Shaping a minibinder against an ACT domain-containing protein

A serine whose backbone lies open to pairing with another strand marks the centre of this site, with acidic side chains to one side and a helix to the other. It belongs to the target, an ACT domain-containing protein from the TACK group, which is approached here with an 84-residue minibinder. Every structure and every verdict on binding below comes from computation, not experiment.

Target sequence: MARTQIVKVDERGRVLIPLYARNALSIGTGTPLLLVVDQEQKNLVMTPITEKARLATIRVLLQDVPGALAKAAQFVAEHGVDLVMSESRTLSRGRTAEWTAVADFSKTKLAPKKMAELIVKKGIAAKAEAKEMKQ

Starting binder sequence: MLLEVFIDGVFVKRERSRDPLEVVAEVTSARGVRFTVTVKRRPDYYYATVRAEDGRPSRFSIDLEQGRESTVLANHLILLKVRD

Folding the sequences together gives this model.
């Protein structure tokens, strides 16, 4: 059974991560965390990341058709980029969807901006952009 | 609702739910990585969330007529097939 505890958000929007959780996940002062908000389930997840991680956001405008997501995700993964999370959201049914991802570039020499350029150059999407996340 | 999960081209699990609006499957890849797959029925599409065991998610819509879509998460190609 997972250990549970009720924590409260303070007046400045902060919450204390309990000591047992910090110990279990090796979270210390300065440890970067990736915060993922899940509006569908109305929760959030914090995942510790290593200081070696080179995280970037990727945004891709896809055709809203079956297979477009898979093609984009496979292309990114084939270049040694680890997709930490992603979401595809329909913007105009049957026409466009926006694919957003958080990706770790630490195991590739490819820059995030170059990845976005390749996505467009290879015809995977009409528009793509990528931006490194400051830690 | 009926969900079939394929990982890296291999069928892994078939899950049937008596709830017409939701199906949940827990699956393990051949490499030992666990995933939780949740598919919810919306009026005009299915909405899928695939979570790796460390909490990392991939979320996407599945067209009702095609009933299938794939994503990549934790270096796995995951294909979902869904029907009412």
């Amino acid at each position: 059974m997972a250990r549970t505890q009720i924590v409260k958000v303070d007046e400045r929007g902060r919450v204390l991560i309990p000591l047992y959780a910090r110990n279990a996940l090796s979270i210390g002062t300065g440890t970067p965390l990736l915060l993922v908000v899940d509006q569908e389930q109305k929760n959030l997840v914090m995942t510790p990341i290593t200081e070696k991680a080179r995280l970037a956001t990727i945004r891709v405008l896809l055709q809203d058709v079956p297979g477009a997501l898979a093609k984009a995700a496979q292309f990114v993964a084939e270049h040694g980029v680890d997709l930490v999370m992603s979401e595809s959201r329909t913007l105009s049914r049957g026409r466009t969807a926006e694919w957003t991802a958080v990706a770790d570039f630490s195991k590739t020499k490819l820059a995030p901006k170059k990845m976005a350029e390749l996505i467009v150059k290879k015809g995977i999407a009409a528009k793509a952009e990528a931006k490194e996340m400051k830690q | 609702m009926l969900l079939e999960v394929f990982i890296d081209g291999v069928f892994v699990k078939r899950e049937r739910s008596r709830d017409p609006l939701e199906v949940v499957a827990e699956v393990t890849s051949a490499r030992g990585v666990r995933f939780t797959v949740t598919v919810k029925r919306r009026p005009d599409y299915y909405y899928a969330t695939v979570r790796a065991e460390d909490g990392r998610p991939s979320r996407f819509s599945i067209d009702l007529e095609q009933g299938r879509e794939s994503t990549v998460l934790a270096n796995h190609l995951i294909l979902l097939k869904v029907r009412d």

In the starting model, binder Pro57 and Arg59 pair through their backbones with the target strand at Ser86 and Ser88. Each trial alters the current lead, initially this design, and is compared with it.

The first trial puts glutamate in place of binder Arg56, and the predicted effect on binding is strongly unfavorable. On the pairing strand, the arginine forms a salt bridge with target Asp82 and rests against Val84. With glutamate, no reliable pose emerges, plausibly because two negative charges now meet.

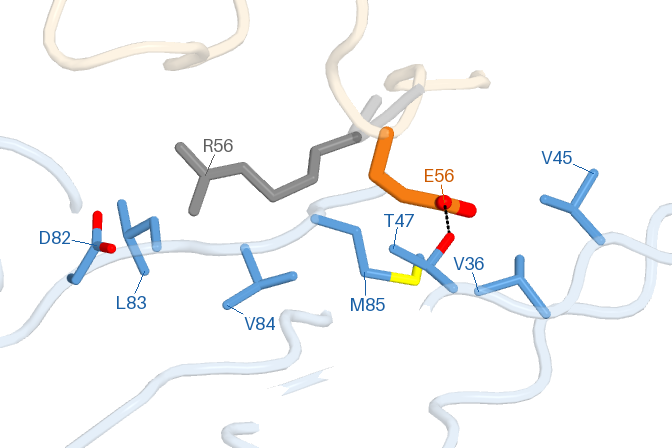
Glutamate in place of Arg56 near target Asp82 and Val84, with the old side chain gray, the new one orange and target residues blue. Dashes in these pictures mark polar contacts in a single prediction; the text follows the consensus of the predictions, so the two can differ.

Tyrosines in place of binder Arg42 and Arg56, phenylalanine in place of Arg59 and aspartate in place of Leu73 are evaluated together, and the computed call is unfavorable. The three arginines had formed salt bridges with target Glu40, Asp82 and Asp38, respectively, while the leucine only grazed the target. The complex can no longer be placed with confidence. Losing so much complementary charge may be responsible, but no single change can be blamed.

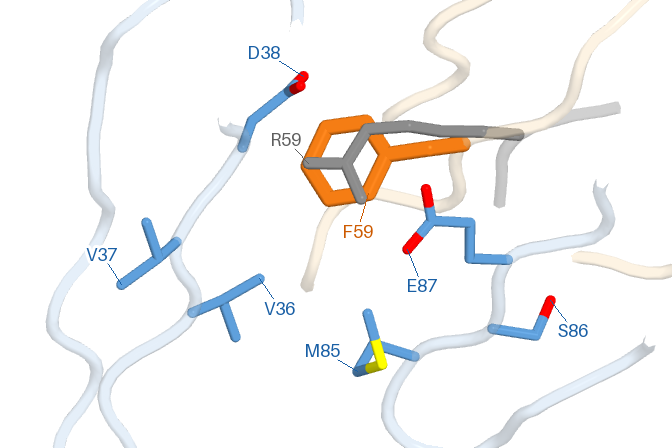
Phenylalanine in place of Arg59, near target Asp38, Ser86 and Glu87.

When histidine goes in place of binder Arg51, predicted affinity holds. This strand position loses its salt bridge to target Asp38 and makes no lasting contact. The bridge appears dispensable, perhaps because binder Arg59 also reaches that aspartate.

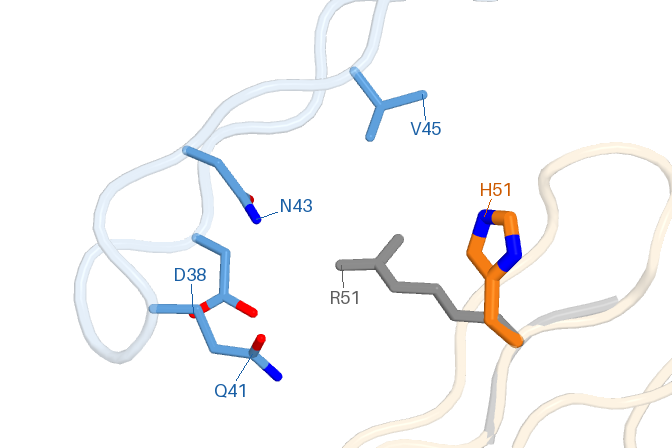
Histidine in place of Arg51, near target Asp38 and Gln41.

Carrying leucine in place of Arg59, the binder forms a modelled interaction that roughly matches the current lead's. The salt bridge to target Asp38 goes, but the backbone bonds to Ser86 and Ser88 and the packing on Glu87 remain. Binder Tyr45, Tyr47 and Thr49 find new hydrogen bonds that may compensate. None of the changes so far is kept.

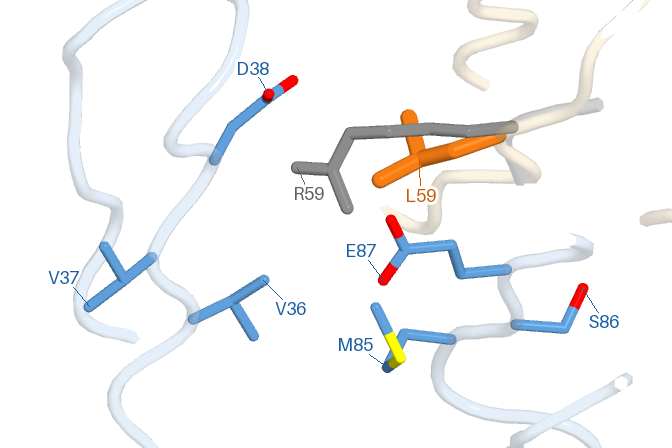
Leucine in place of Arg59, near target Asp38, Ser86 and Glu87.

Introducing tryptophan in place of binder Pro57 increases predicted affinity, and this design becomes the current lead. Proline lies against target Met85 and makes a backbone hydrogen bond with Ser86. Tryptophan keeps both, packs against Ser86 and adds a backbone bond to Val84. Proline has no amide hydrogen to donate, so the gain may owe as much to fuller strand pairing as to the large ring.

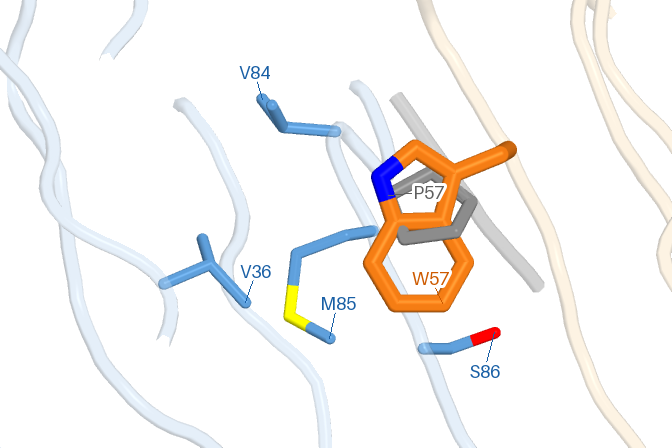
Tryptophan in place of Pro57, beside target Val84, Met85 and Ser86.

For valine in place of binder Arg56, the predicted effect is neutral. Valine gives up the salt bridge with target Asp82 but packs against Leu83 and Val84. Read alongside the glutamate trial, this suggests that avoiding negative charge here matters more than supplying positive charge.

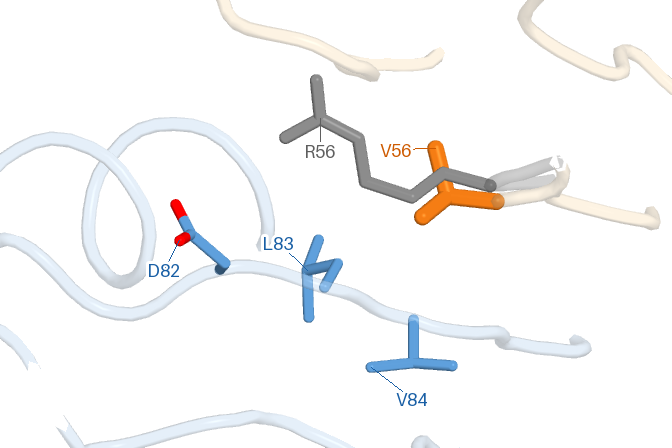
Valine in place of Arg56, beside target Asp82, Leu83 and Val84.

Alanine in place of binder Val72 is evaluated next, and the computed call is neutral. On a strand facing the target helix, valine touches Ala73 and Gln74, whereas alanine reaches only Ala73. The lost contact seems to contribute little.

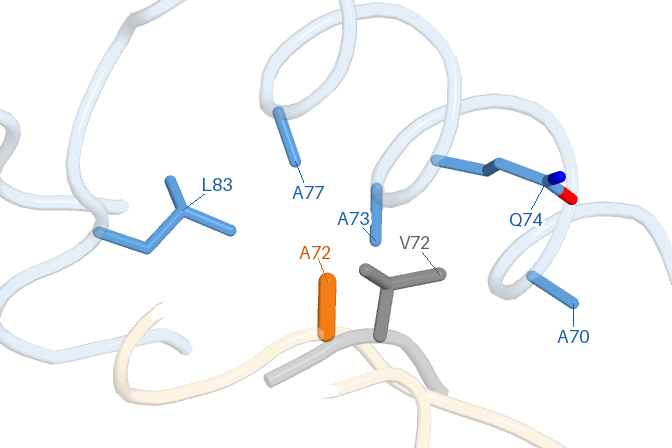
Alanine in place of Val72, facing target Ala73 and Gln74.

With isoleucine in place of binder Leu77, expected affinity stays about level. This strand residue merely trades a glancing contact with target Ala70 for one with Gln74.

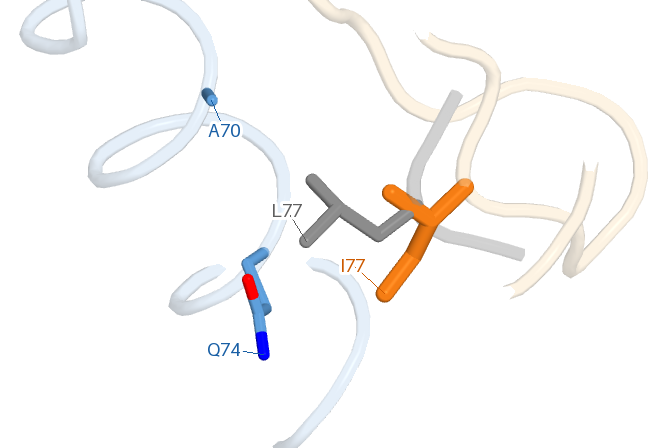
Isoleucine in place of Leu77, near target Ala70 and Gln74.

Bearing tryptophan in place of Asp44, the binder is predicted to hold the target about as well as the current lead does. Either side chain on this loop only brushes target Arg93, so neither charge nor bulk seems to count. The lead still differs from the start only by Trp57.

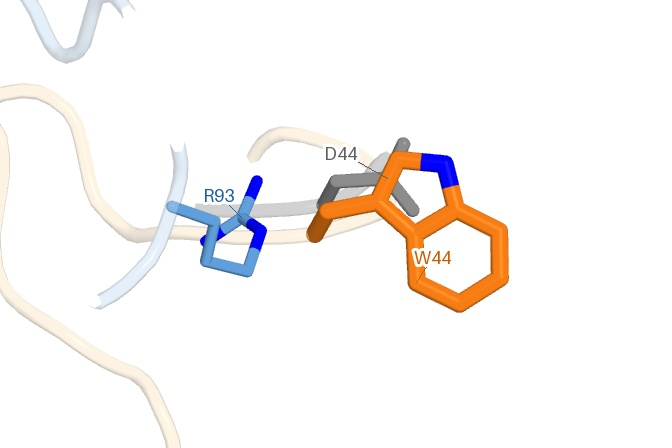
Tryptophan in place of Asp44, near target Arg93.

Introducing asparagine in place of binder Glu69 greatly increases predicted affinity, and the change is carried forward. Both side chains hydrogen-bond to the backbone of Gly67 in a target loop, but asparagine no longer packs on target Leu69. Binder Thr71 now does so, while binder Glu65 gains a salt bridge to target Arg93 and Tyr47 packs on Glu87. A shorter, uncharged residue may let this strand settle better beside the hydrophobic leucine.

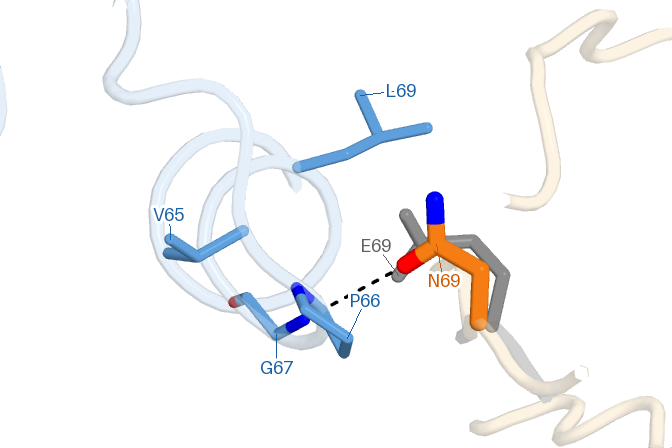
Asparagine in place of Glu69, beside target Pro66, Gly67 and Leu69.

For serine in place of binder Thr71, the predicted effect is unfavorable. Serine still touches target Leu69, but the Asn69 bond to Gly67 and the Glu65 bridge to Arg93 disappear. Threonine's branched side chain suits a strand and probably steadies its neighbours.

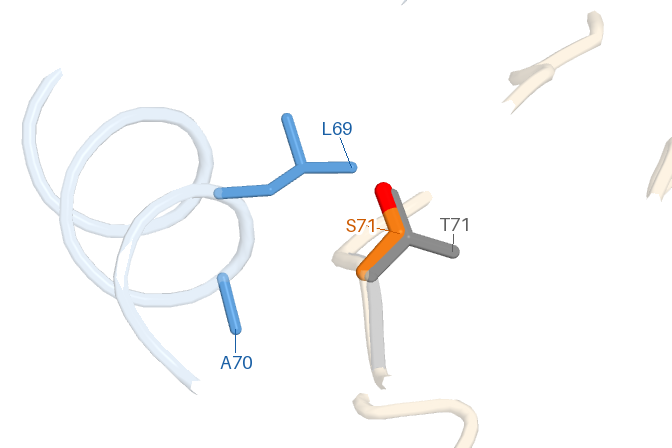
Serine in place of Thr71, near target Leu69 and Ala70.

Tyrosine in place of binder Asp63, aspartate in place of Glu65, glutamate in place of Ser70 and threonine in place of Val72 are evaluated jointly, and the computed call is unfavorable. Tyr63 exchanges a salt bridge with target Arg93 for packing and for hydrogen bonds to Asp64 and Thr90, while Asp65 retains its own bridge. Glu70 presses on target Gly67 and Ala70, and Thr72 bonds to the Ala70 backbone. The new contacts bring no benefit overall, and the cause cannot be isolated.

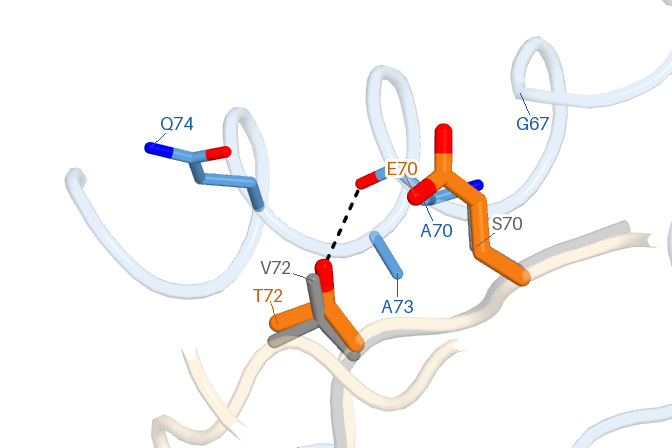
Threonine in place of Val72 and glutamate in place of Ser70, near target Gly67, Ala70, Ala73 and Gln74.

When methionine goes in place of binder Ser70, predicted affinity falls sharply. Serine scarcely meets the start of the target helix, whereas methionine packs against Gly67 and Ala70, as glutamate did. A long side chain here probably holds the two surfaces apart.

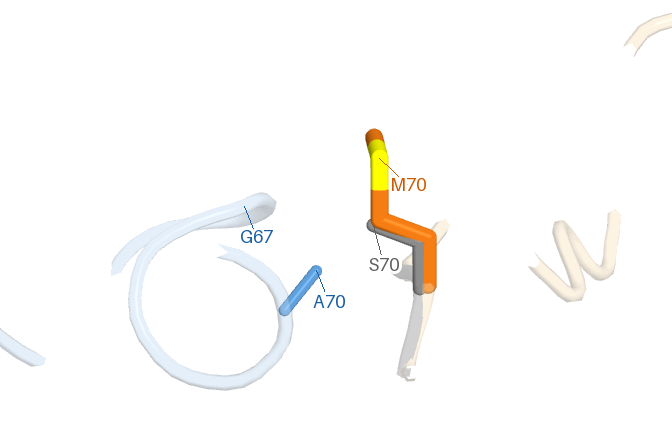
Methionine in place of Ser70, beside target Gly67 and Ala70.

Carrying tryptophan in place of Tyr47, methionines in place of Arg68 and Leu73, and alanine in place of Leu77, the binder forms a modelled interaction comparable to the current lead's. Trp47 loses tyrosine's packing on target Glu40 and hydrogen bond to Glu87, lying instead along Glu87, Ser88 and Arg89. The other three positions have little or no contact before or after. Binder Ser61 gains bonds to Ser88 and Thr90, but without net benefit, so the lead remains the design with Trp57 and Asn69.

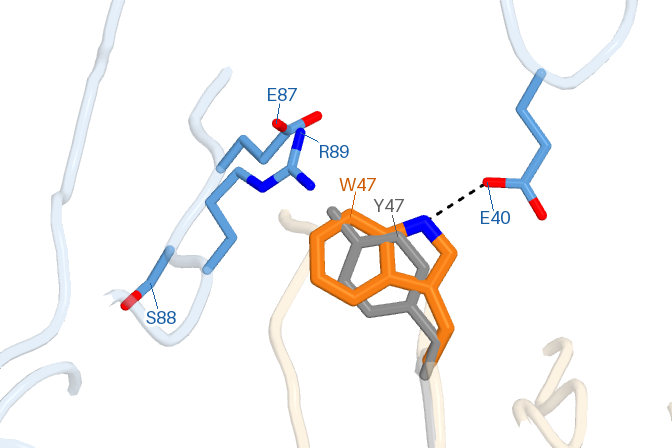
Tryptophan in place of Tyr47, near target Glu40, Glu87, Ser88 and Arg89.

Introducing threonine in place of binder Val33, leucine in place of Tyr47, phenylalanine in place of Val72 and valine in place of Ala74 increases predicted affinity, and all four are carried forward. Phe72 keeps valine's contacts with target Ala70, Ala73 and Gln74 and extends to Ala77. Leu47 retains only the packing on Glu40, positions 33 and 74 make no steady contact, and the Glu65 bridge to Arg93 lapses. A ring lying over small helical side chains is a plausible source of the gain, though it is not tested alone.

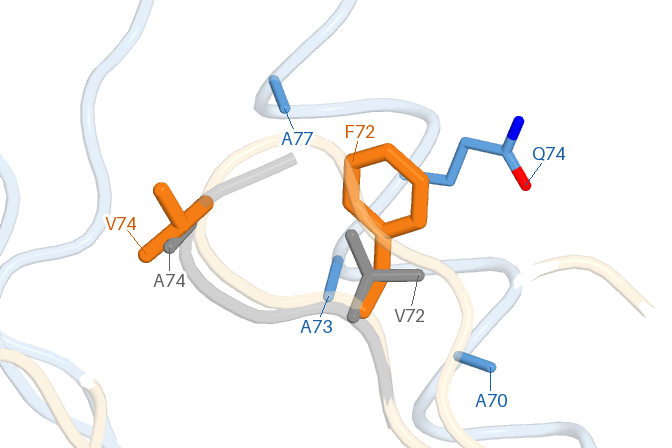
Phenylalanine in place of Val72 and valine in place of Ala74, near target Ala70, Ala73, Gln74 and Ala77.

For asparagine in place of binder Leu47, the predicted effect is neutral, and leucine stays. Packing on target Glu40 becomes a hydrogen bond to the same residue, apparently an even exchange.

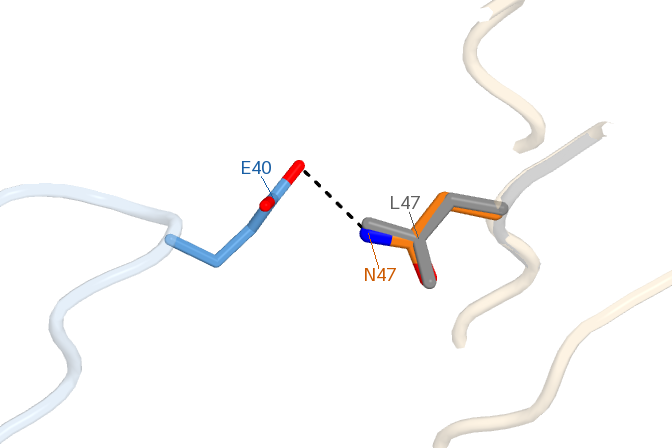
Asparagine in place of Leu47, beside target Glu40.

The best design overall carries Thr33, Leu47, Trp57, Asn69, Phe72 and Val74. It is predicted to bind far better than the starting design, with a confidently modelled interface.

Final binder sequence: MLLEVFIDGVFVKRERSRDPLEVVAEVTSARGTRFTVTVKRRPDYYLATVRAEDGRWSRFSIDLEQGRNSTFLVNHLILLKVRD

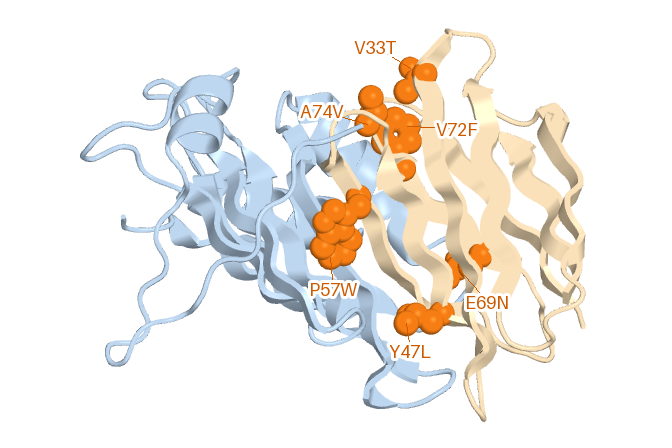
The final complex, with the target pale blue, the binder pale orange and side chains that differ from the start shown as orange spheres.

The predictions favor a binder that pairs its backbone with target Val84, Ser86 and Ser88 through positions 57 and 59, with tryptophan preferred to proline at 57, over Met85. Near target Gly67 and Leu69, they favor the short, neutral Asn69, the branched Thr71 and a small residue at binder position 70. Phenylalanine at 72 appears to suit the alanine-rich helix, although its evidence is shared with other changes.

Salt bridges from binder Arg42, Arg59 and Asp63 to target Glu40, Asp38 and Arg93 complete the modelled interface, while position 47 tolerates varied side chains. Arginines 51, 56 and 59 can each be replaced singly without predicted loss. The predictions argue against an acidic residue at 56, a long side chain at 70 and trimming Thr71 to serine, and they counsel caution in removing several interface arginines at once.